Mutations in a minibinder against a SpoIIAA-like protein

Our target is a SpoIIAA-like protein from Eubacteriales.

Target sequence: MLKKSPSGSLCPYYYRGGELHPLHYGSYHDDMDKLSRVIDAEEVFILSTSSPGGRHVWIDLYENNFTDSMIIKLSQHIVNISPKVSKMALVGCSKKVFNKIIKQLYDMDCNLAGQIKLFDDPEISKDWLVGRTCSKGWER

Starting binder sequence: MKRLTEAEAAEVLREIDEDDDEALEELLRRVTEEEKERFLRRYGDDPEARRKFRRALREYWRRLMEEFPEYAEAFREDLEEWEREYYQ

Predicted structure:
């Protein structure tokens, strides 16, 4: 039976035969309080399940006006779920926002180094997550 | 990980040997970018504190670039901007 996560993801979700877990954190604009509550609920959902191989996580961040406090919140969220995550792709945030996230992860000793990437193209990011590539099509 | 204010960071910095790069870098990981800025504004008159903090800052960015080599260019530019603004 398909199950819907708090952020709105179908579970399981398959992209070209590979399973991934989308996090729909986009389109909150200035409503960072609502995004924070969605993140909190989704974190509980992610941590409540066994995932022996780790999750391929895809994070939609389009159409948000991030504050510095929300960047810290999102970074802490990534740290908290990291034991359940093998690879993570972010789309829809600026390079400046992404660099701030990376610095936070470094400060917190998060072990996703080399396994977290920012992409411009959502389709390329999903291909990367499930292990499919065009020969020269990998992102950034 | 326990976050430090700029005042707490200053207390810890006084106890760290100037050439102890590991302790200096560890200190910087406990201080947010906002608190680093407050430190430089508040303790900018103390030449020893400024030298230690600059060395700590350089070691922090160096290890960050090692950990995330595909973003090293962007982080190098960040460090250069920091040094230009606070260290001329």
């Amino acid at each position: 039976m398909l199950k819907k996560s708090p952020s709105g993801s179908l579970c399981p979700y398959y992209y070209r035969g590979g399973e991934l877990h989308p996090l729909h954190y986009g389109s909150y604009h200035d409503d960072m309080d609502k995004l924070s509550r969605v993140i909190d609920a989704e974190e509980v959902f992610i941590l409540s399940t066994s995932s022996p191989g780790g999750r391929h996580v895809w994070i939609d961040l389009y159409e948000n006006n991030f504050t510095d406090s929300m960047i810290i919140k999102l970074s802490q969220h990534i740290v908290n779920i990291s034991p359940k995550v093998s690879k993570m792709a972010l789309v829809g945030c600026s390079k400046k926002v992404f660099n701030k996230i990376i610095k936070q992860l470094y400060d917190m000793d998060c072990n996703l180094a080399g396994q977290i990437k920012l992409f411009d193209d959502p389709e390329i990011s999903k291909d990367w997550l499930v292990g499919r590539t065009c020969s020269k099509g990998w992102e950034r | 990980m326990k976050r430090l204010t700029e005042a707490e960071a200053a207390e810890v910095l006084r106890e760290i040997d100037e050439d102890d790069d590991e302790a200096l870098e560890e200190l910087l990981r406990r201080v947010t970018e906002e608190e680093k800025e407050r430190f430089l504004r508040r303790y900018g008159d103390d030449p020893e504190a400024r030298r230690k903090f600059r060395r700590a800052l350089r070691e922090y960015w160096r290890r960050l670039m090692e950990e995330f080599p595909e973003y090293a260019e962007a982080f190098r530019e960040d460090l250069e901007e920091w040094e230009r603004e606070y260290y001329q």

All the structures and binding effects we discuss come from computation, not from measurement.

Round 1. We make Y60H in the starting binder, our template, and the mutation is classed as strongly reducing predicted affinity. Y60, in the binder's fourth helix, rests against target Y106 and D107 and hydrogen-bonds to D107. With histidine, the binder cannot be placed reliably on the target. The shorter side chain probably cannot reach as far as the tyrosine hydroxyl.

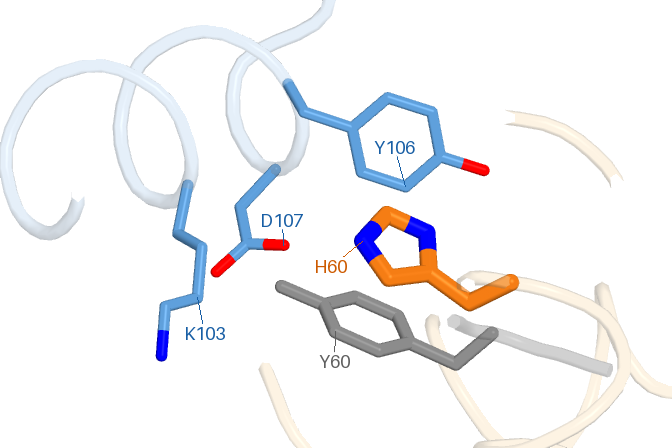
Y60H is laid onto the template's pose, with the old side chain in gray, the new one in orange and target K103, Y106 and D107 in blue. Each close-up shows one of several predicted models, with close polar atoms joined by dashes; the discussion ignores those that don't recur across predictions.

Round 2. When F75Y is introduced into the template, predicted binding declines sharply. F75, in the binder's fifth helix, lies against target N99, I102 and K103. Tyrosine adds only a hydroxyl, yet the docking becomes uncertain. Perhaps this spot offers that group neither room nor a partner.

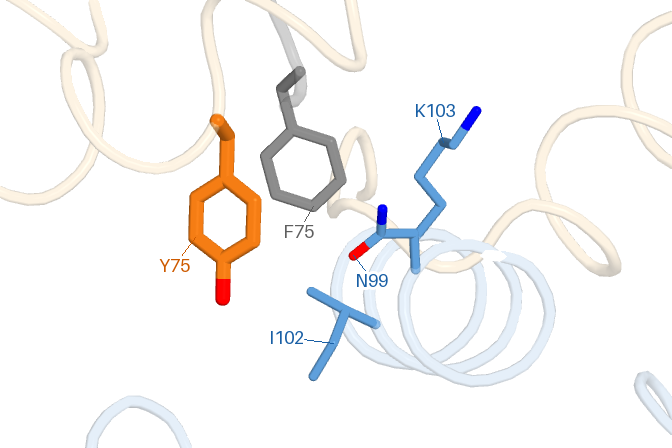
F75Y is overlaid on the template's pose beside target N99, I102 and K103.

Round 3. In predicted binding, the L64I variant is badly impaired. L64, in the binder's fourth helix, nestles against target K103 and Y106, while isoleucine yields no dependable complex. The two side chains match in size and are both hydrophobic, so shape is the likely issue: isoleucine branches nearer the backbone and suits helices less well.

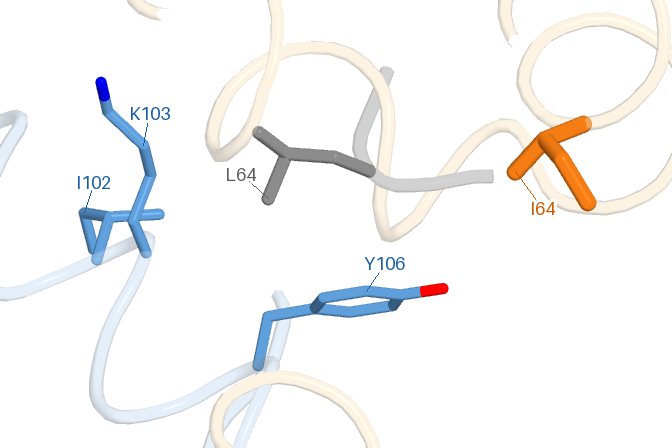
L64I is superimposed on the template's pose with target I102, K103 and Y106.

Round 4. Once R63K is in place, the binder is expected to hold the target more loosely. R63, also in the binder's fourth helix, leans on target Y106; with lysine, the binding geometry is unclear. The positive charge survives, which suggests that arginine's length or flat end matters against the aromatic ring.

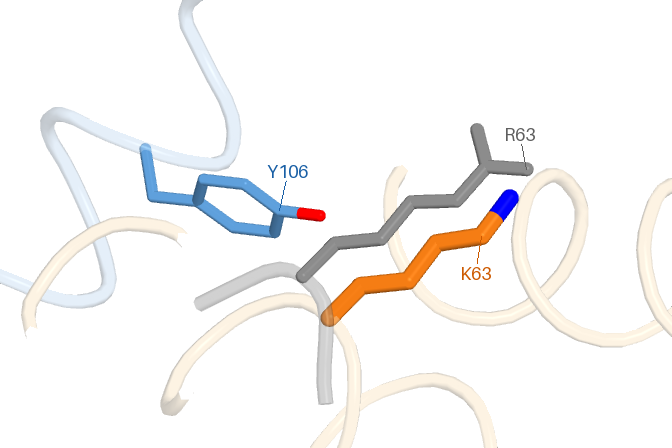
R63K is shown beside target Y106.

Round 5. We build L64E from the template, and it is predicted to be much the weaker binder. Leucine's contact with target K103 and Y106 gives way to an unresolved interface. Glutamate could in principle pair with that lysine, but burying a charge among carbon-rich side chains probably costs more than it returns.

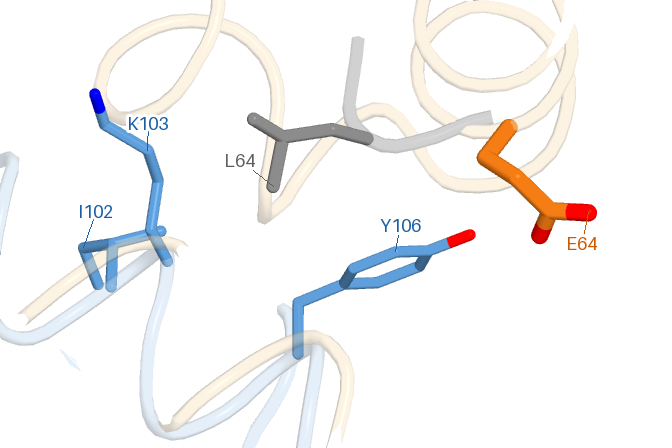
L64E is set onto the template's pose near target I102, K103 and Y106.

Round 6. The mutation is W61Y, and the prediction classes it as strongly affinity-enhancing. Tryptophan at this position in the binder's fourth helix only grazes target K103, and tyrosine does the same, so the contacts don't explain the gain. A smaller aromatic ring might let the binder's helices settle better, but that is conjecture. This variant becomes the template.

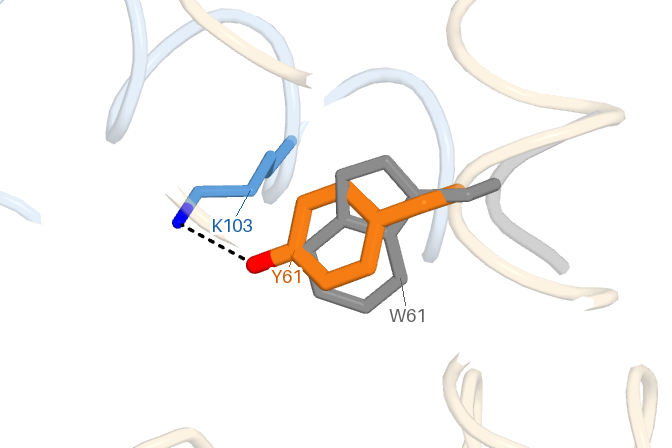
W61Y appears next to target K103.

Round 7. When F75Q enters the template, modelled binding falls steeply. The binder's phenylalanine covers target N99, I102 and K103, whereas glutamine gives no trustworthy arrangement. A flexible, polar amide is presumably a poor replacement for a ring over hydrophobic I102.

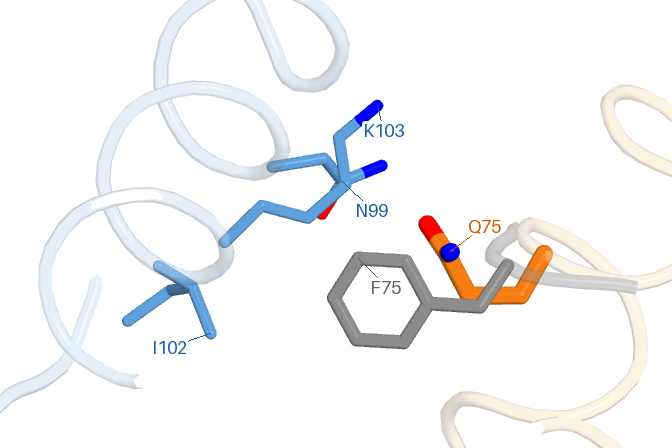
F75Q is laid onto the template's pose with target N99, I102 and K103.

Round 8. As for Y61D, its computed binding is severely impaired. The binder's tyrosine merely brushes target K103, yet aspartate leaves the whole placement in doubt, despite a charge opposite to the lysine's. The ring may support the binder's own fold, which short, helix-disfavoring aspartate would do poorly.

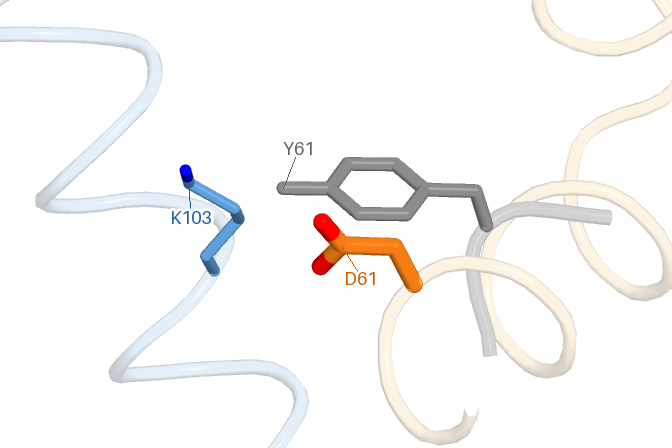
Y61D is overlaid on the template's pose near target K103.

Round 9. Once it carries Y61R, the binder is predicted to grip the target far more loosely. Tyrosine's glancing contact with target K103 gives way to an uncertain complex. Repulsion from the lysine could contribute, but since both charges fare badly here, loss of the aromatic ring is the simpler inference.

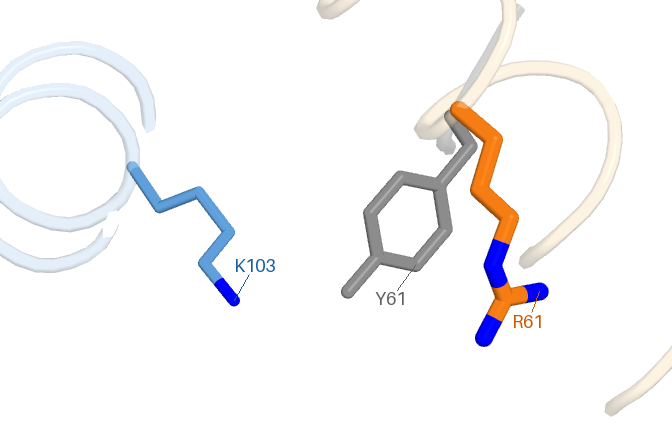
Y61R is superimposed on the template's pose beside target K103.

Round 10. We derive L64R from the template, and it is computed to be by far the weaker binder. Leucine fits against target K103 and Y106, while arginine finds no convincing fit. Taken with isoleucine and glutamate, this suggests that binder position 64 needs both nonpolar character and a particular shape.

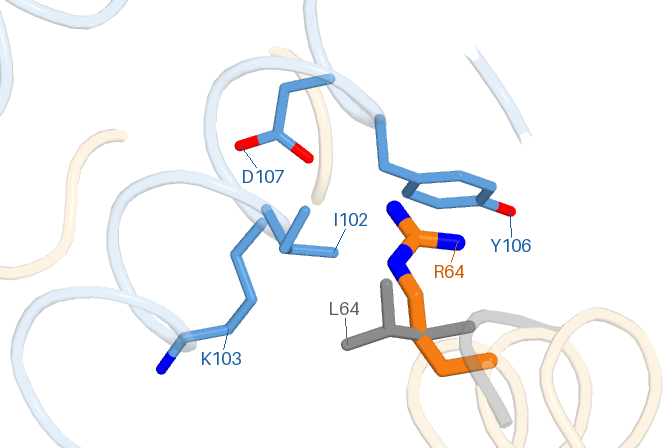
L64R is set onto the template's pose among target I102, K103, Y106 and D107.

Round 11. For the mutation E25M, the predicted classification is affinity-reducing. E25, in the binder's second helix, sits against target Y106 and hydrogen-bonds to it. Methionine hardly meets that tyrosine. The missing carboxylate, a good acceptor for a tyrosine hydroxyl, probably accounts for the decline.

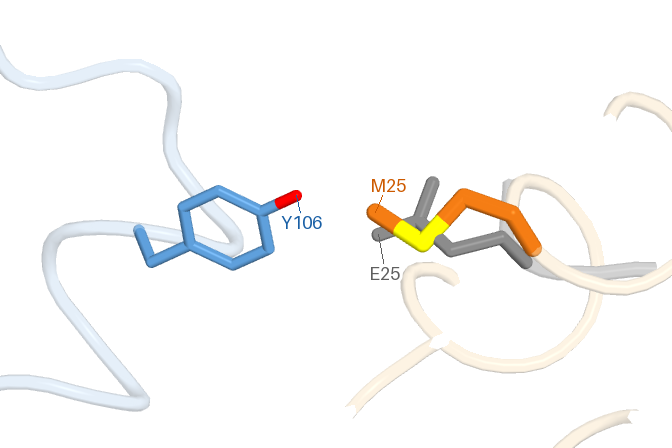
E25M is shown with target Y106.

Round 12. When we put R29L into the template, predicted binding drops a long way. R29, in the binder's second helix, lies along target Y106 and D107, hydrogen-bonds to the Y106 backbone and forms a salt bridge with target D109. Leucine can supply neither polar interaction, which may be why the variant has no well-defined docking.

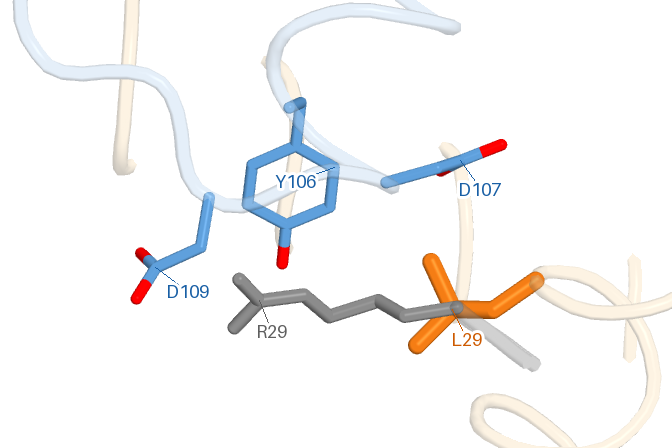
R29L appears with target Y106, D107 and D109.

Round 13. In modelled binding, the R29D variant is heavily impaired. Arginine reaches target Y106, D107 and D109, but with aspartate no reliable interface emerges. A negative charge facing the target's acids is likely unwelcome, although the leucine result suggests that losing arginine is damaging enough.

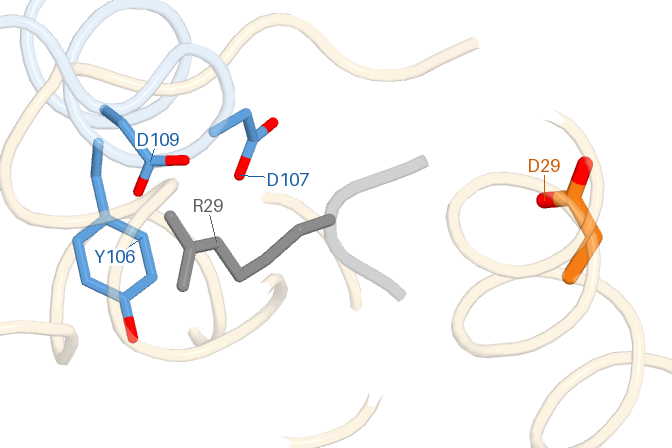
R29D is laid onto the template's pose beside target Y106, D107 and D109.

Round 14. Once F68Y is made, the binder is predicted to bind the target more tightly. F68, in the loop after the binder's fourth helix, contacts target I102, Y106 and A113. Tyrosine keeps I102 and A113, gives up Y106, and hydrogen-bonds to the backbone of target C110 and L112. Binder E67 also gains contact with target N111. Loops often leave backbone groups available, and the new hydroxyl probably helps by engaging them. This variant, with W61Y+F68Y, becomes the template.

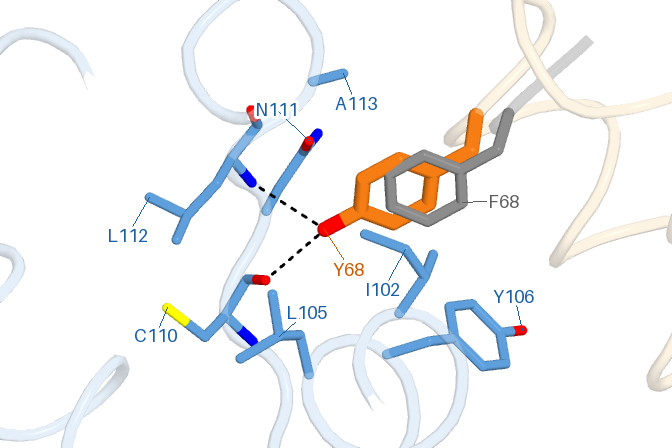
F68Y is shown among target I102, L105, Y106, C110, N111, L112 and A113.

Round 15. We build Y60H again, now from this template, and it is predicted to be a far weaker binder. Binder Y60 still touches target Y106 and hydrogen-bonds to D107, and histidine again leaves the complex unsettled. The gains at positions 61 and 68 apparently cannot compensate for losing this tyrosine.

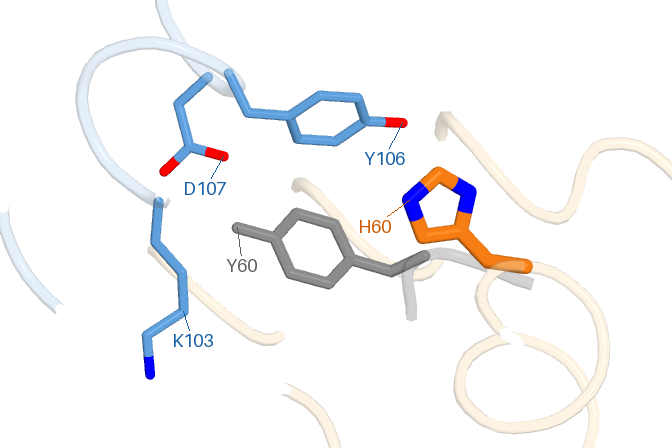
Y60H is overlaid on the template's pose with target K103, Y106 and D107.

Round 16. With F75D, the computed verdict is strongly affinity-reducing. The binder loses its ring against target N99, I102 and K103, and no credible docking remains. Tyrosine, glutamine and aspartate all add polarity and all fare badly, so this site seems to favor a wholly nonpolar side chain.

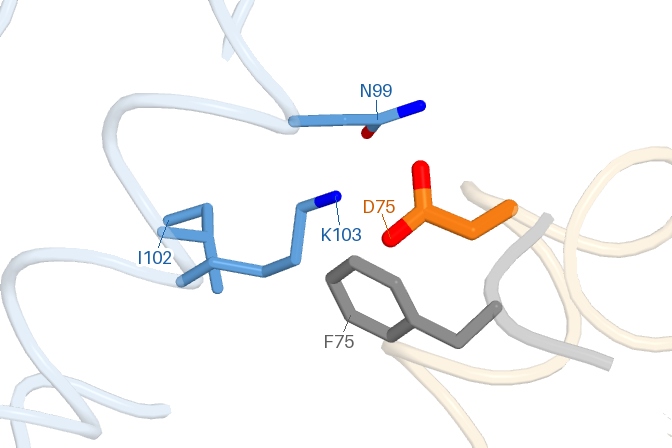
F75D is superimposed on the template's pose near target N99, I102 and K103.

Round 17. When Y61Q is introduced into the template, expected binding declines greatly. The binder's tyrosine only skims target K103, yet with glutamine we cannot say how the proteins meet. Glutamine is neutral, so charge alone cannot explain the losses here. An aromatic ring smaller than tryptophan's seems to suit the position best.

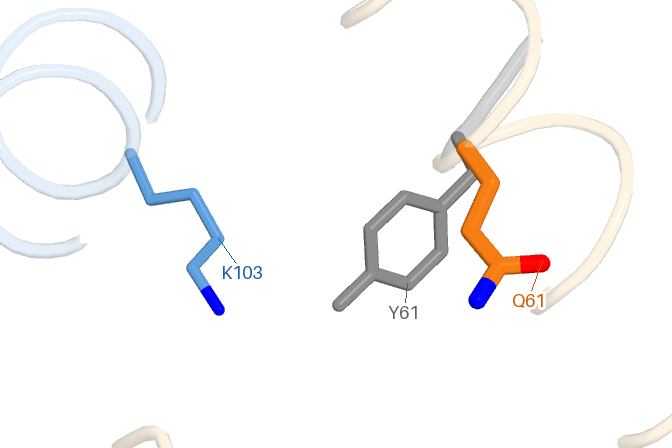
Y61Q is set onto the template's pose next to target K103.

Round 18. Binding-wise, the E25I variant is predicted to be impaired. Isoleucine loses glutamate's hydrogen bond to target Y106 and scarcely reaches that residue. Elsewhere, binder Y61 settles against target K103, binder E67 hydrogen-bonds to target N111, and binder Y71 shifts its hydrogen bond from the backbone of target I116 to that of L118. As with methionine, losing the bond to Y106 is the likely cost, and we keep E25.

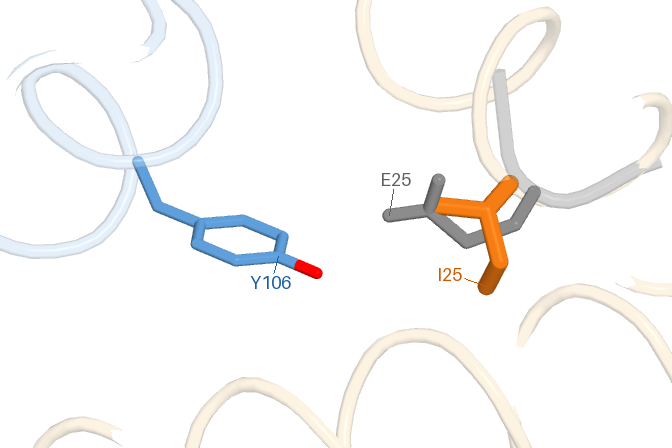
E25I appears beside target Y106.

The best design in this series carries W61Y+F68Y. It ranks far above the start, and its interface is predicted with confidence.

Final binder sequence: MKRLTEAEAAEVLREIDEDDDEALEELLRRVTEEEKERFLRRYGDDPEARRKFRRALREYYRRLMEEYPEYAEAFREDLEEWEREYYQ

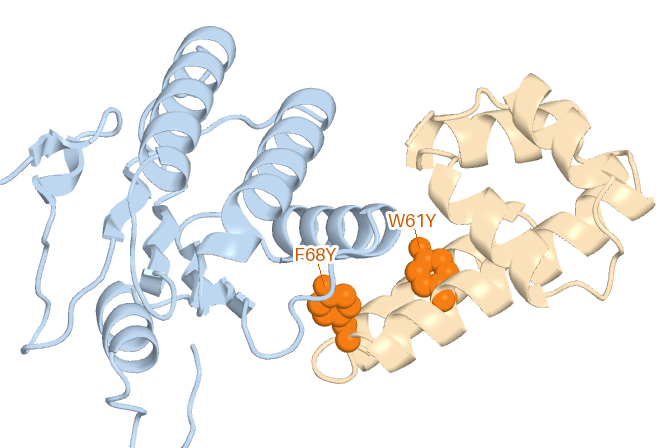
The whole final complex shows the target in pale blue and the binder in pale orange, with the W61Y+F68Y side chains as orange spheres.

So what does this target want? The predictions favor a binder that covers the target helix from F98 to D107 and engages the loop beyond it. Target Y106 is central, surrounded by binder E25, R29, Y60, R63, L64 and E67. Here they favor a hydrogen-bond acceptor at 25, arginine at 29 to reach target D109, tyrosine at 60 to bond with target D107, and arginine over lysine at 63. Leucine at 64 and phenylalanine at 75 supply the nonpolar fit along the helix.

Tyrosine is preferred at binder position 68, where it bonds to the target's loop backbone, and at 61, where its role may be indirect. Binder E33 and D78 form salt bridges with target K103, and binder Y71 meets target F98 and I116, though no mutation tests these positions.

The predictions argue against added polarity at binder position 75, charge or early branching at 64, nonaromatic residues at 61, histidine at 60, leucine or aspartate at 29, and hydrophobic replacements at 25. They favor adding a polar group where the target offers it a partner, while keeping the nonpolar contacts closely matched in shape.